The target is a DUF4296 domain-containing protein from Cytophagales: MRLIHPVNGRLERAMTMRTFLIIGLILFGCASKEAVPAGILTSEEMVEMYSEMYLAEEKVNRMGLPRDSAVKVFKIIERKVFEKTKVSDTVFRQSIHYYMDRPLEMEQIYTAVVDSLNLREQRTTVKSVKE

The starting binder is a nanobody, numbered sequentially along its chain: EVQLLESGGGLVQPGGSLRLSCAASGRTLSDFMMAWFRQAPGKERELVSEIIDDEFTNYADSVKGRFTISRDNSKNTLYLQMNSLKPEDTAVYYCNALSLLDVLEDGYWGQGTLVTVSS

All structures and binding effects described here are computed predictions, and none has been measured.

## Round 1: F56->L

In the binder's CDR2, F56 rests against target S69 and V73. The swap F56->L is predicted to destabilize the complex severely, and the variant cannot be placed on the target with confidence. Leucine is hydrophobic too, so the breadth of the aromatic ring may be what matters. The starting sequence remains the working design.

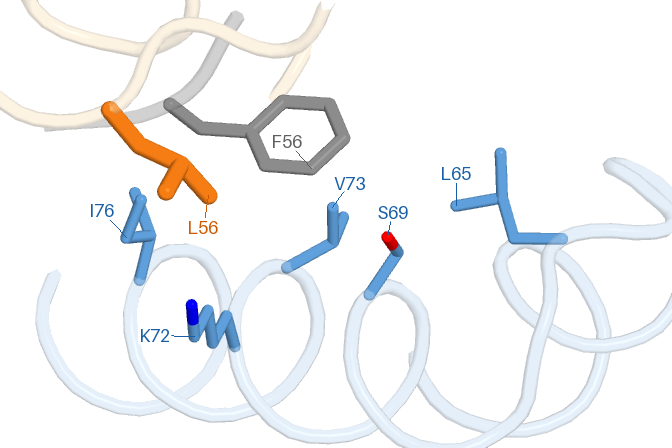
F56->L near target S69, K72 and V73, with the old side chain in gray, the new one in orange and target residues in blue. Dashes in these pictures mark polar contacts in a single prediction; some don't hold up in repeat predictions, and the text doesn't count them.

## Round 2: I52->M

I52->M replaces a CDR2 side chain that touches target V73. Affinity is expected to fall sharply, and the swap is dropped. No reliable binding arrangement emerges, but flexible methionine plausibly fits this spot less well than compact, branched isoleucine.

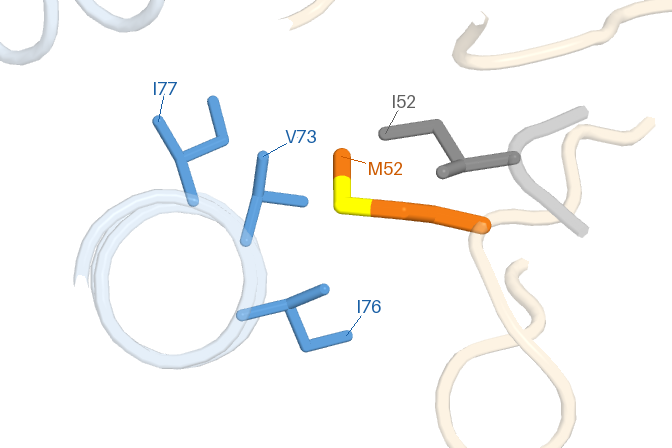
I52->M beside target V73, I76 and I77.

## Round 3: E105->D

E105, in CDR3, only grazes target K59. Shortening it by one methylene with E105->D is predicted to stabilize the complex, and the swap enters the working design. D105 keeps the negative charge and the same marginal contact, so the contacts do not explain the gain.

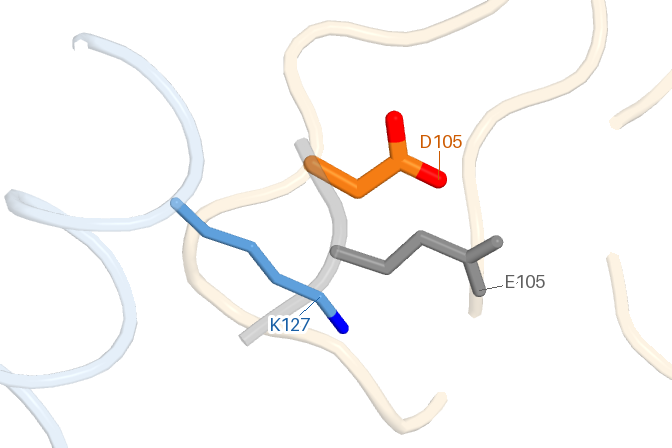
E105->D with target K127 nearby.

## Round 4: S99->R

Binder S99 forms a backbone hydrogen bond with target K59. The swap S99->R, which puts a long, positive side chain into CDR3, is expected to enhance affinity and is carried forward.

R99 keeps that bond, but the binder settles differently. Its D102 gains a salt bridge to target K84 while approaching the like-charged target E52. Binder V103 takes over from D102 in making a backbone bond with target K59 and leaves target L55, and binder L104 loses its packing against target T124. The benefit probably arises from this rearrangement, since no direct contact of the arginine side chain is apparent.

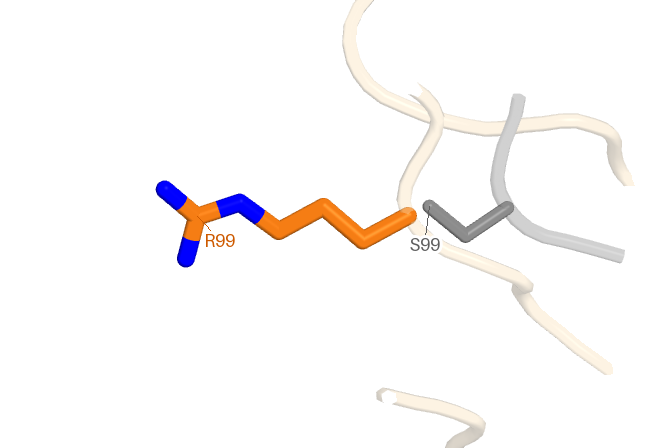
S99->R, with no target residue close enough to be drawn.

## Round 5: S30->D/R99->A/L104->Y

Binder S30, in CDR1, and R99 make backbone hydrogen bonds with target K80 and K59, respectively. Binder L104 lies against target E58, K59 and R62, with a backbone bond to T124. Together, S30->D/R99->A/L104->Y is predicted to stabilize the complex, and all three swaps join the working design.

D30 and A99 preserve their backbone bonds, while Y104 leans on target R62 and T124. New salt bridges link binder D31 to target K80 and binder D53 to target R79. Binder D102 returns to its backbone bond with target K59, leaving E52 and K84, and binder L101 also loses target K84. Better charge pairing and a ring beside arginine could both help, but no single swap can be credited.

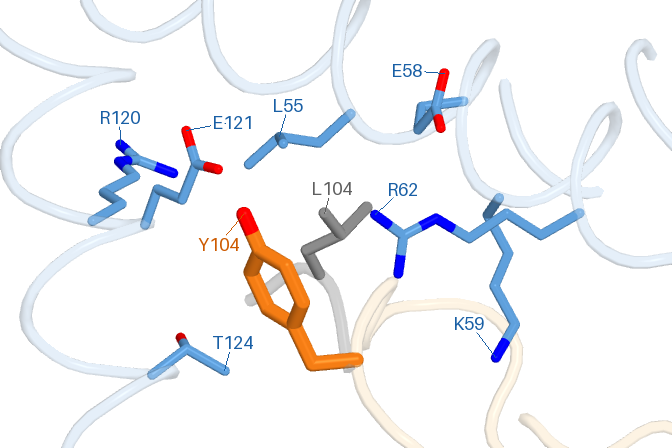
L104->Y among target E58, K59, R62 and T124.

## Round 6: L98->I

L98, in CDR3, contacts target K59 and M63. The swap to its isomer, L98->I, is expected to leave affinity essentially unchanged, and the working design keeps leucine. I98 loses target M63 and only brushes K59, which suggests that close packing here is dispensable if the side chain stays hydrophobic.

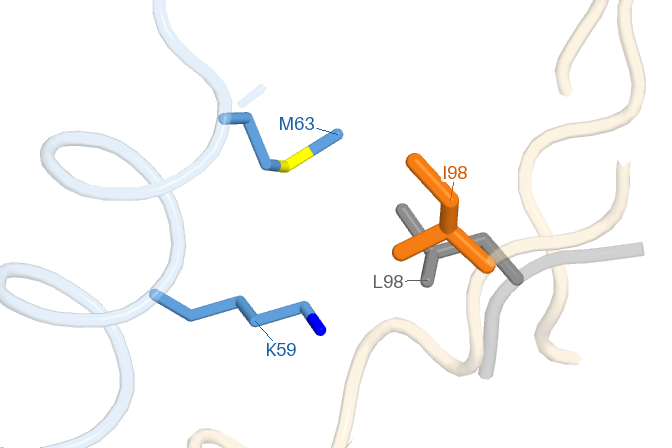
L98->I next to target K59 and M63.

## Round 7: L101->E

L101->E puts an acid in place of a CDR3 leucine that lies along target K80. It is predicted to destabilize the complex greatly and is not kept.

E101 rests against target K84 instead, without a salt bridge. Binder F56 loses target K72, and binder D105 loses a backbone hydrogen bond that it makes with target K59 in the working design. Lysine has a long hydrocarbon stem below its charge, and leucine probably suits that surface better than glutamate does.

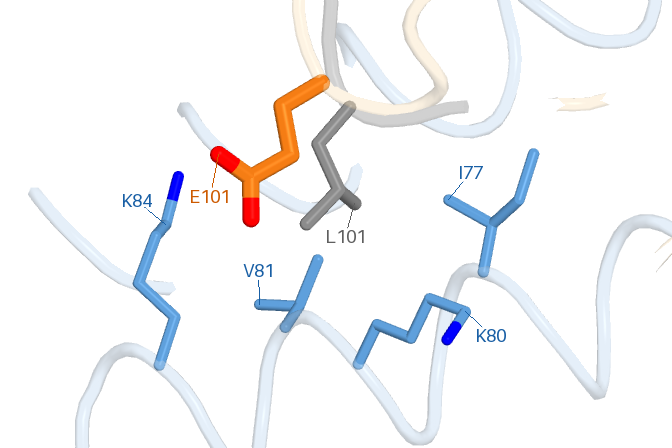
L101->E facing target I77, K80, V81 and K84.

## Round 8: A99->E/D102->W/D105->Q

Binder A99, D102 and D105 each form a backbone hydrogen bond with target K59. Changing them together, as A99->E/D102->W/D105->Q, is expected to reduce affinity drastically, so the working design stands.

E99 retains its bond, but W102 turns to target R120 and hydrogen-bonds to T124, while Q105 finds no lasting partner. Binder D31 loses its salt bridge, I52 loses target I76, and F56 trades target K72 for L65. Disruption of the loop around target K59 is a likely cause, though the swaps cannot be judged separately.

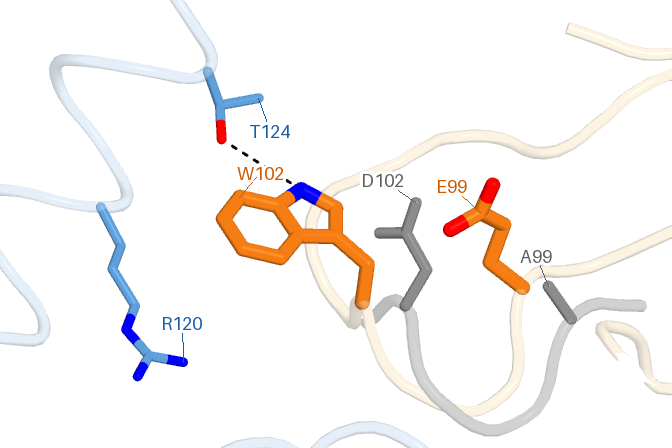
D102->W and A99->E, shown with target R120 and T124.

## Round 9: Y104->V

The ring of binder Y104 meets target R62 and T124. With Y104->V, affinity is expected to drop, and tyrosine stays. Valine scarcely reaches target T124 and no longer covers R62. Binder D31, F56 and L98 also lose their respective contacts with target K80, K72 and K59. The smaller side chain seems unable to span this patch.

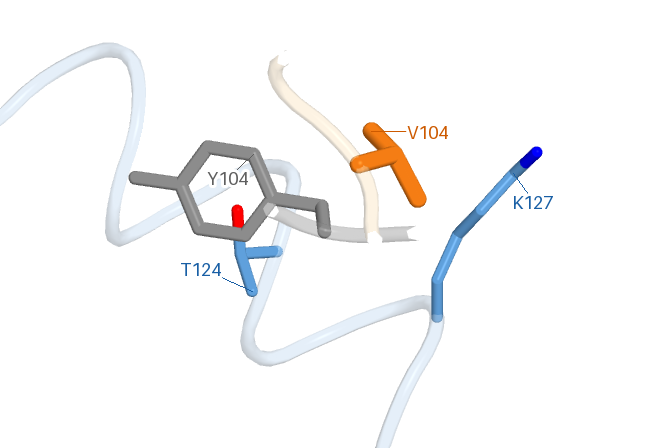
Y104->V near target T124 and K127, with the old binder overlaid on the new pose.

## Round 10: D30->Q/L100->K/Y104->Q

Binder D30 has a backbone bond with target K80, L100 nestles against target I77 and K80, and Y104 covers target R62 and T124. The combination D30->Q/L100->K/Y104->Q is predicted to destabilize the complex severely and is discarded.

The modelled placement is too uncertain to give new contacts. Removing an acid and adding a lysine near target K80 may create repulsion, and losing nonpolar surface could add to the cost, but each swap's share is unknown.

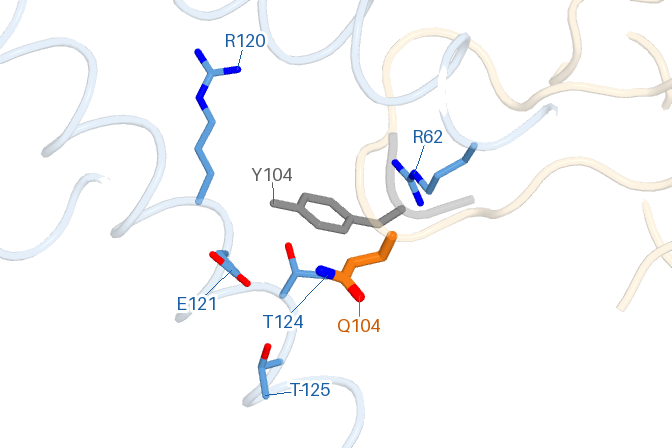
Y104->Q with target R62, R120, E121 and T124.

## Round 11: D53->T/L100->M/L101->D

Binder D53 forms salt bridges with target R79 and K80. Binder L100 and L101 both touch that lysine, and L100 also meets target I77. A large reduction in affinity is expected from D53->T/L100->M/L101->D, and none of the swaps is retained.

M100 contacts target I76 and I77, but T53 only skims target I76, and D101 hardly reaches target K80. The binder shifts, picking up target L65, P66 and a hydrogen bond to S69, while its E55 leaves target I76 and R79 and its F56 leaves target S69. The new contacts apparently cannot replace the combined hold around target R79 and K80.

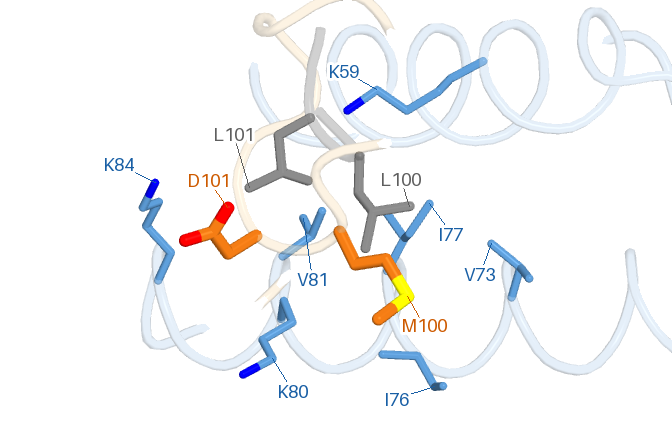
L100->M and L101->D near target I76, I77, K80 and K84.

## Round 12: L101->V

L101->V shortens the binder leucine beside target K80 while keeping it nonpolar. The swap is predicted to destabilize the complex strongly and is set aside. Like glutamate before it, valine contacts target K84 instead, and binder D31, F56 and L98 each lose a contact. Hydrophobicity alone thus seems insufficient, and leucine's reach and shape probably matter.

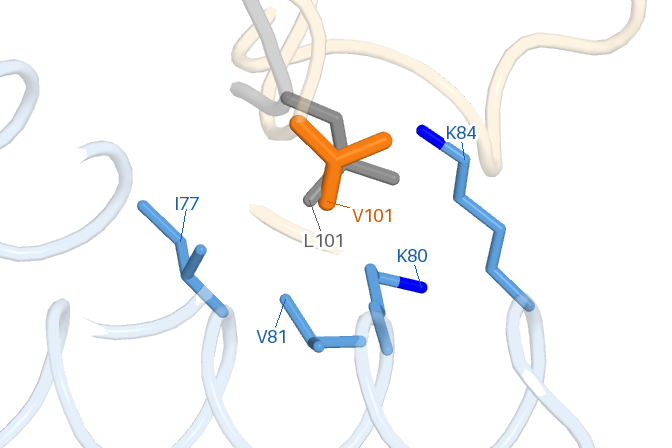
L101->V beside target I77, K80, V81 and K84.

## Round 13: M33->F

In CDR1, M33 sits against target M63. M33->F is expected to reduce affinity steeply, so methionine is retained. F33 still touches target M63 and adds L65, so the contacts do not account for the loss. A rigid ring may fit poorly where methionine can bend.

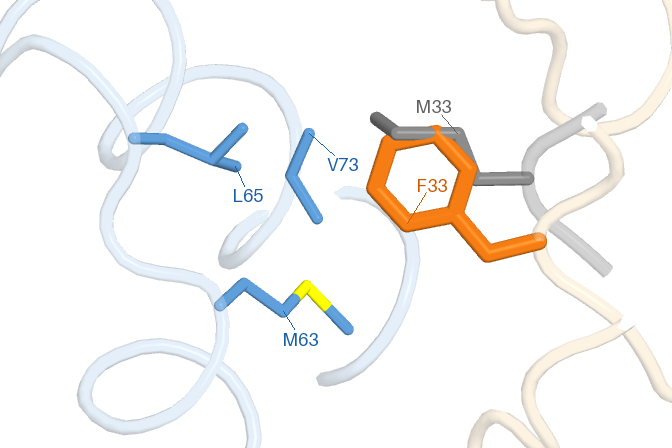
M33->F among target M63, L65 and V73.

## Round 14: L98->Q

L98->Q brings a polar amide to the binder position that touches target K59 and M63. It is predicted to destabilize the complex and is not adopted.

Q98 hydrogen-bonds to target K59 but leaves M63. Binder D105 loses its own bond to that lysine, D31 loses its salt bridge, F56 exchanges target K72 for L65, and L101 gains target K84. Because isoleucine also gives up target M63 without a predicted penalty, the likelier cause is the amide disturbing its surroundings.

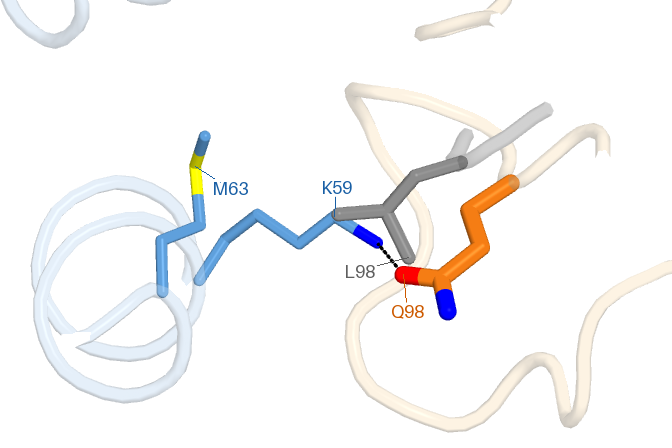
L98->Q alongside target K59 and M63.

## Round 15: F56->L

F56->L is now made in a working design whose F56 touches target K72 as well as S69 and V73. The swap is expected to reduce affinity, and phenylalanine remains. This time the variant can be placed, with L56 touching only target I76. As in the first round, leucine appears unable to stand in for the ring.

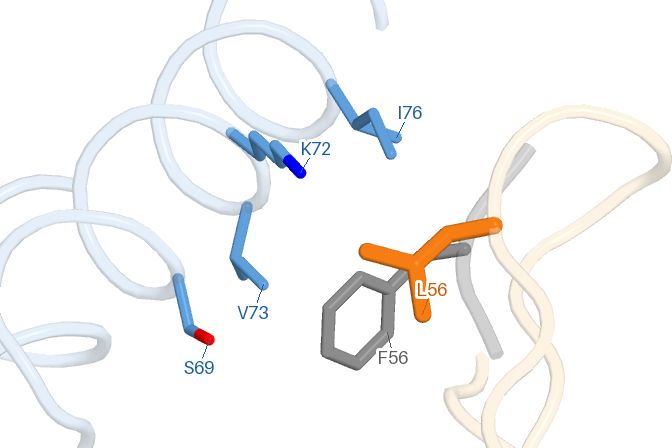
F56->L with target S69, K72, V73 and I76.

## Round 16: D53->P

Binder D53 pairs its charge with target R79 and K80. D53->P is predicted to destabilize the complex profoundly and is rejected. No dependable model of the bound state results. Proline both removes the carboxylate and constrains the CDR2 backbone, and either effect could be responsible.

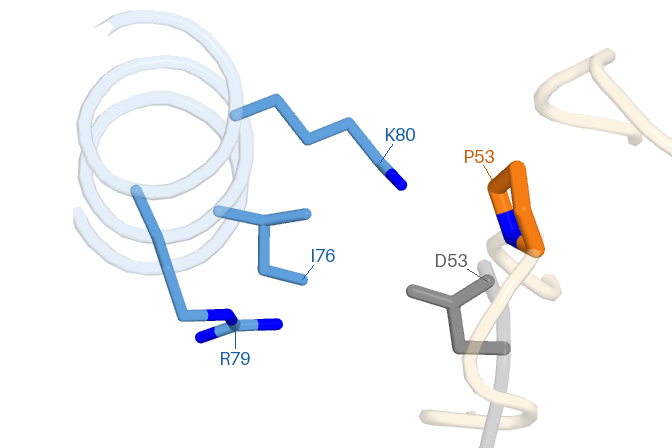
D53->P near target I76, R79 and K80.

## Round 17: F56->S

F56->S puts a small hydroxyl side chain where the binder's ring meets target S69, K72 and V73. It is expected to reduce affinity greatly, leaving the working design unchanged.

S56 makes no persistent contact, and the binder moves. Its F37 and L100 reach target L65 and I76, respectively, while its I52 leaves target V73, E55 leaves target I76 and D31 loses its salt bridge. Together with the leucine results, this suggests that the ring helps hold CDR2 in place.

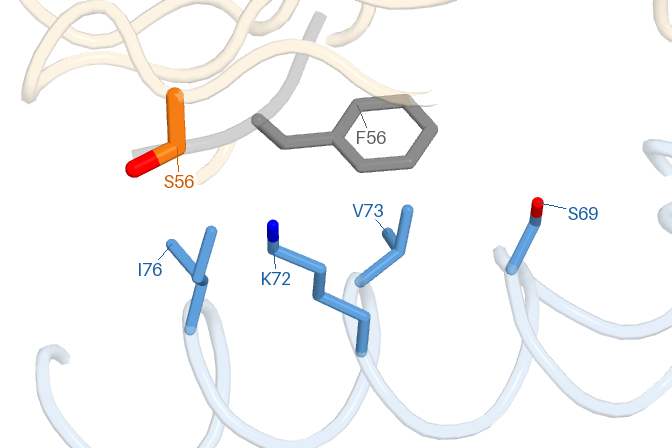
F56->S opposite target S69, K72, V73 and I76.

## Round 18: Y104->I

Y104->I substitutes a branched aliphatic side chain for the binder ring on target R62 and T124. The swap is predicted to destabilize the complex and is not carried forward.

I104 touches target L55, E58 and R62 but not T124. Binder L101 and D102 engage target K84, with D102 again near the like-charged target E52. Binder D31, D53 and F56 lose target K80, R79 and K72, respectively. As with valine, failing to span target R62 and T124 may unsettle distant contacts.

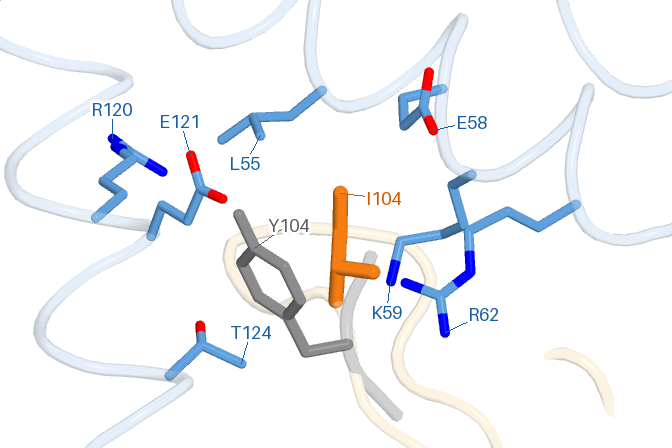
Y104->I among target L55, E58, R62 and T124.

## The final design and what the target favors

The best design is the one from round 5, which carries S30->D/S99->A/L104->Y/E105->D relative to the start: EVQLLESGGGLVQPGGSLRLSCAASGRTLDDFMMAWFRQAPGKERELVSEIIDDEFTNYADSVKGRFTISRDNSKNTLYLQMNSLKPEDTAVYYCNALALLDVYDDGYWGQGTLVTVSS

Its interface is modelled with confidence, and its swaps together are expected to enhance affinity greatly over the starting nanobody.

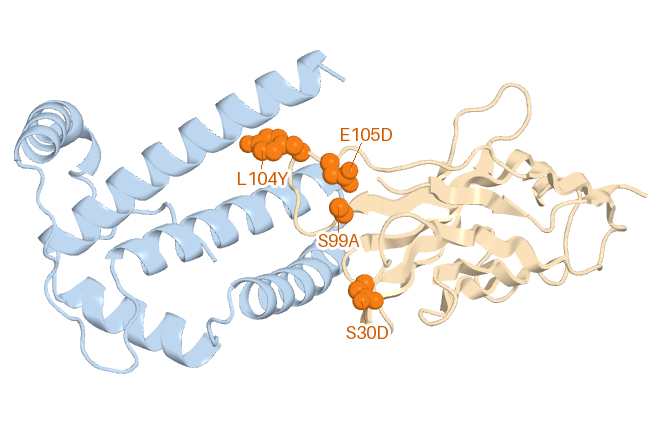
The whole final complex, with the target in pale blue, the binder in pale orange and side chains that differ from the start as orange spheres.

The predictions favor a binder that meets both the charged tips and the nonpolar stems of basic residues on this largely helical site. Acids at binder positions 31, 53 and 55 pair with target R79 and K80, while binder L100 and L101 supply nonpolar cover around target I77 and K80. Target K59 is held through backbone hydrogen bonds with binder A99, D102 and D105, so loop shape probably matters there, and the best design uses short side chains at all three.

Aromatic rings are favored at binder position 56, against target S69, K72 and V73, and at position 104, across target R62 and T124. The binder does best with isoleucine at 52 and methionine at 33, while position 98 accepts either leucine or isoleucine.

The predictions argue against shrinking either ring, placing an acid or a shorter side chain at 101, making 98 polar, or giving up the aspartate at 53. They also disfavor trading one hydrophobic residue for another on similarity alone, since such swaps at binder positions 33, 52 and 101 all carry large predicted costs.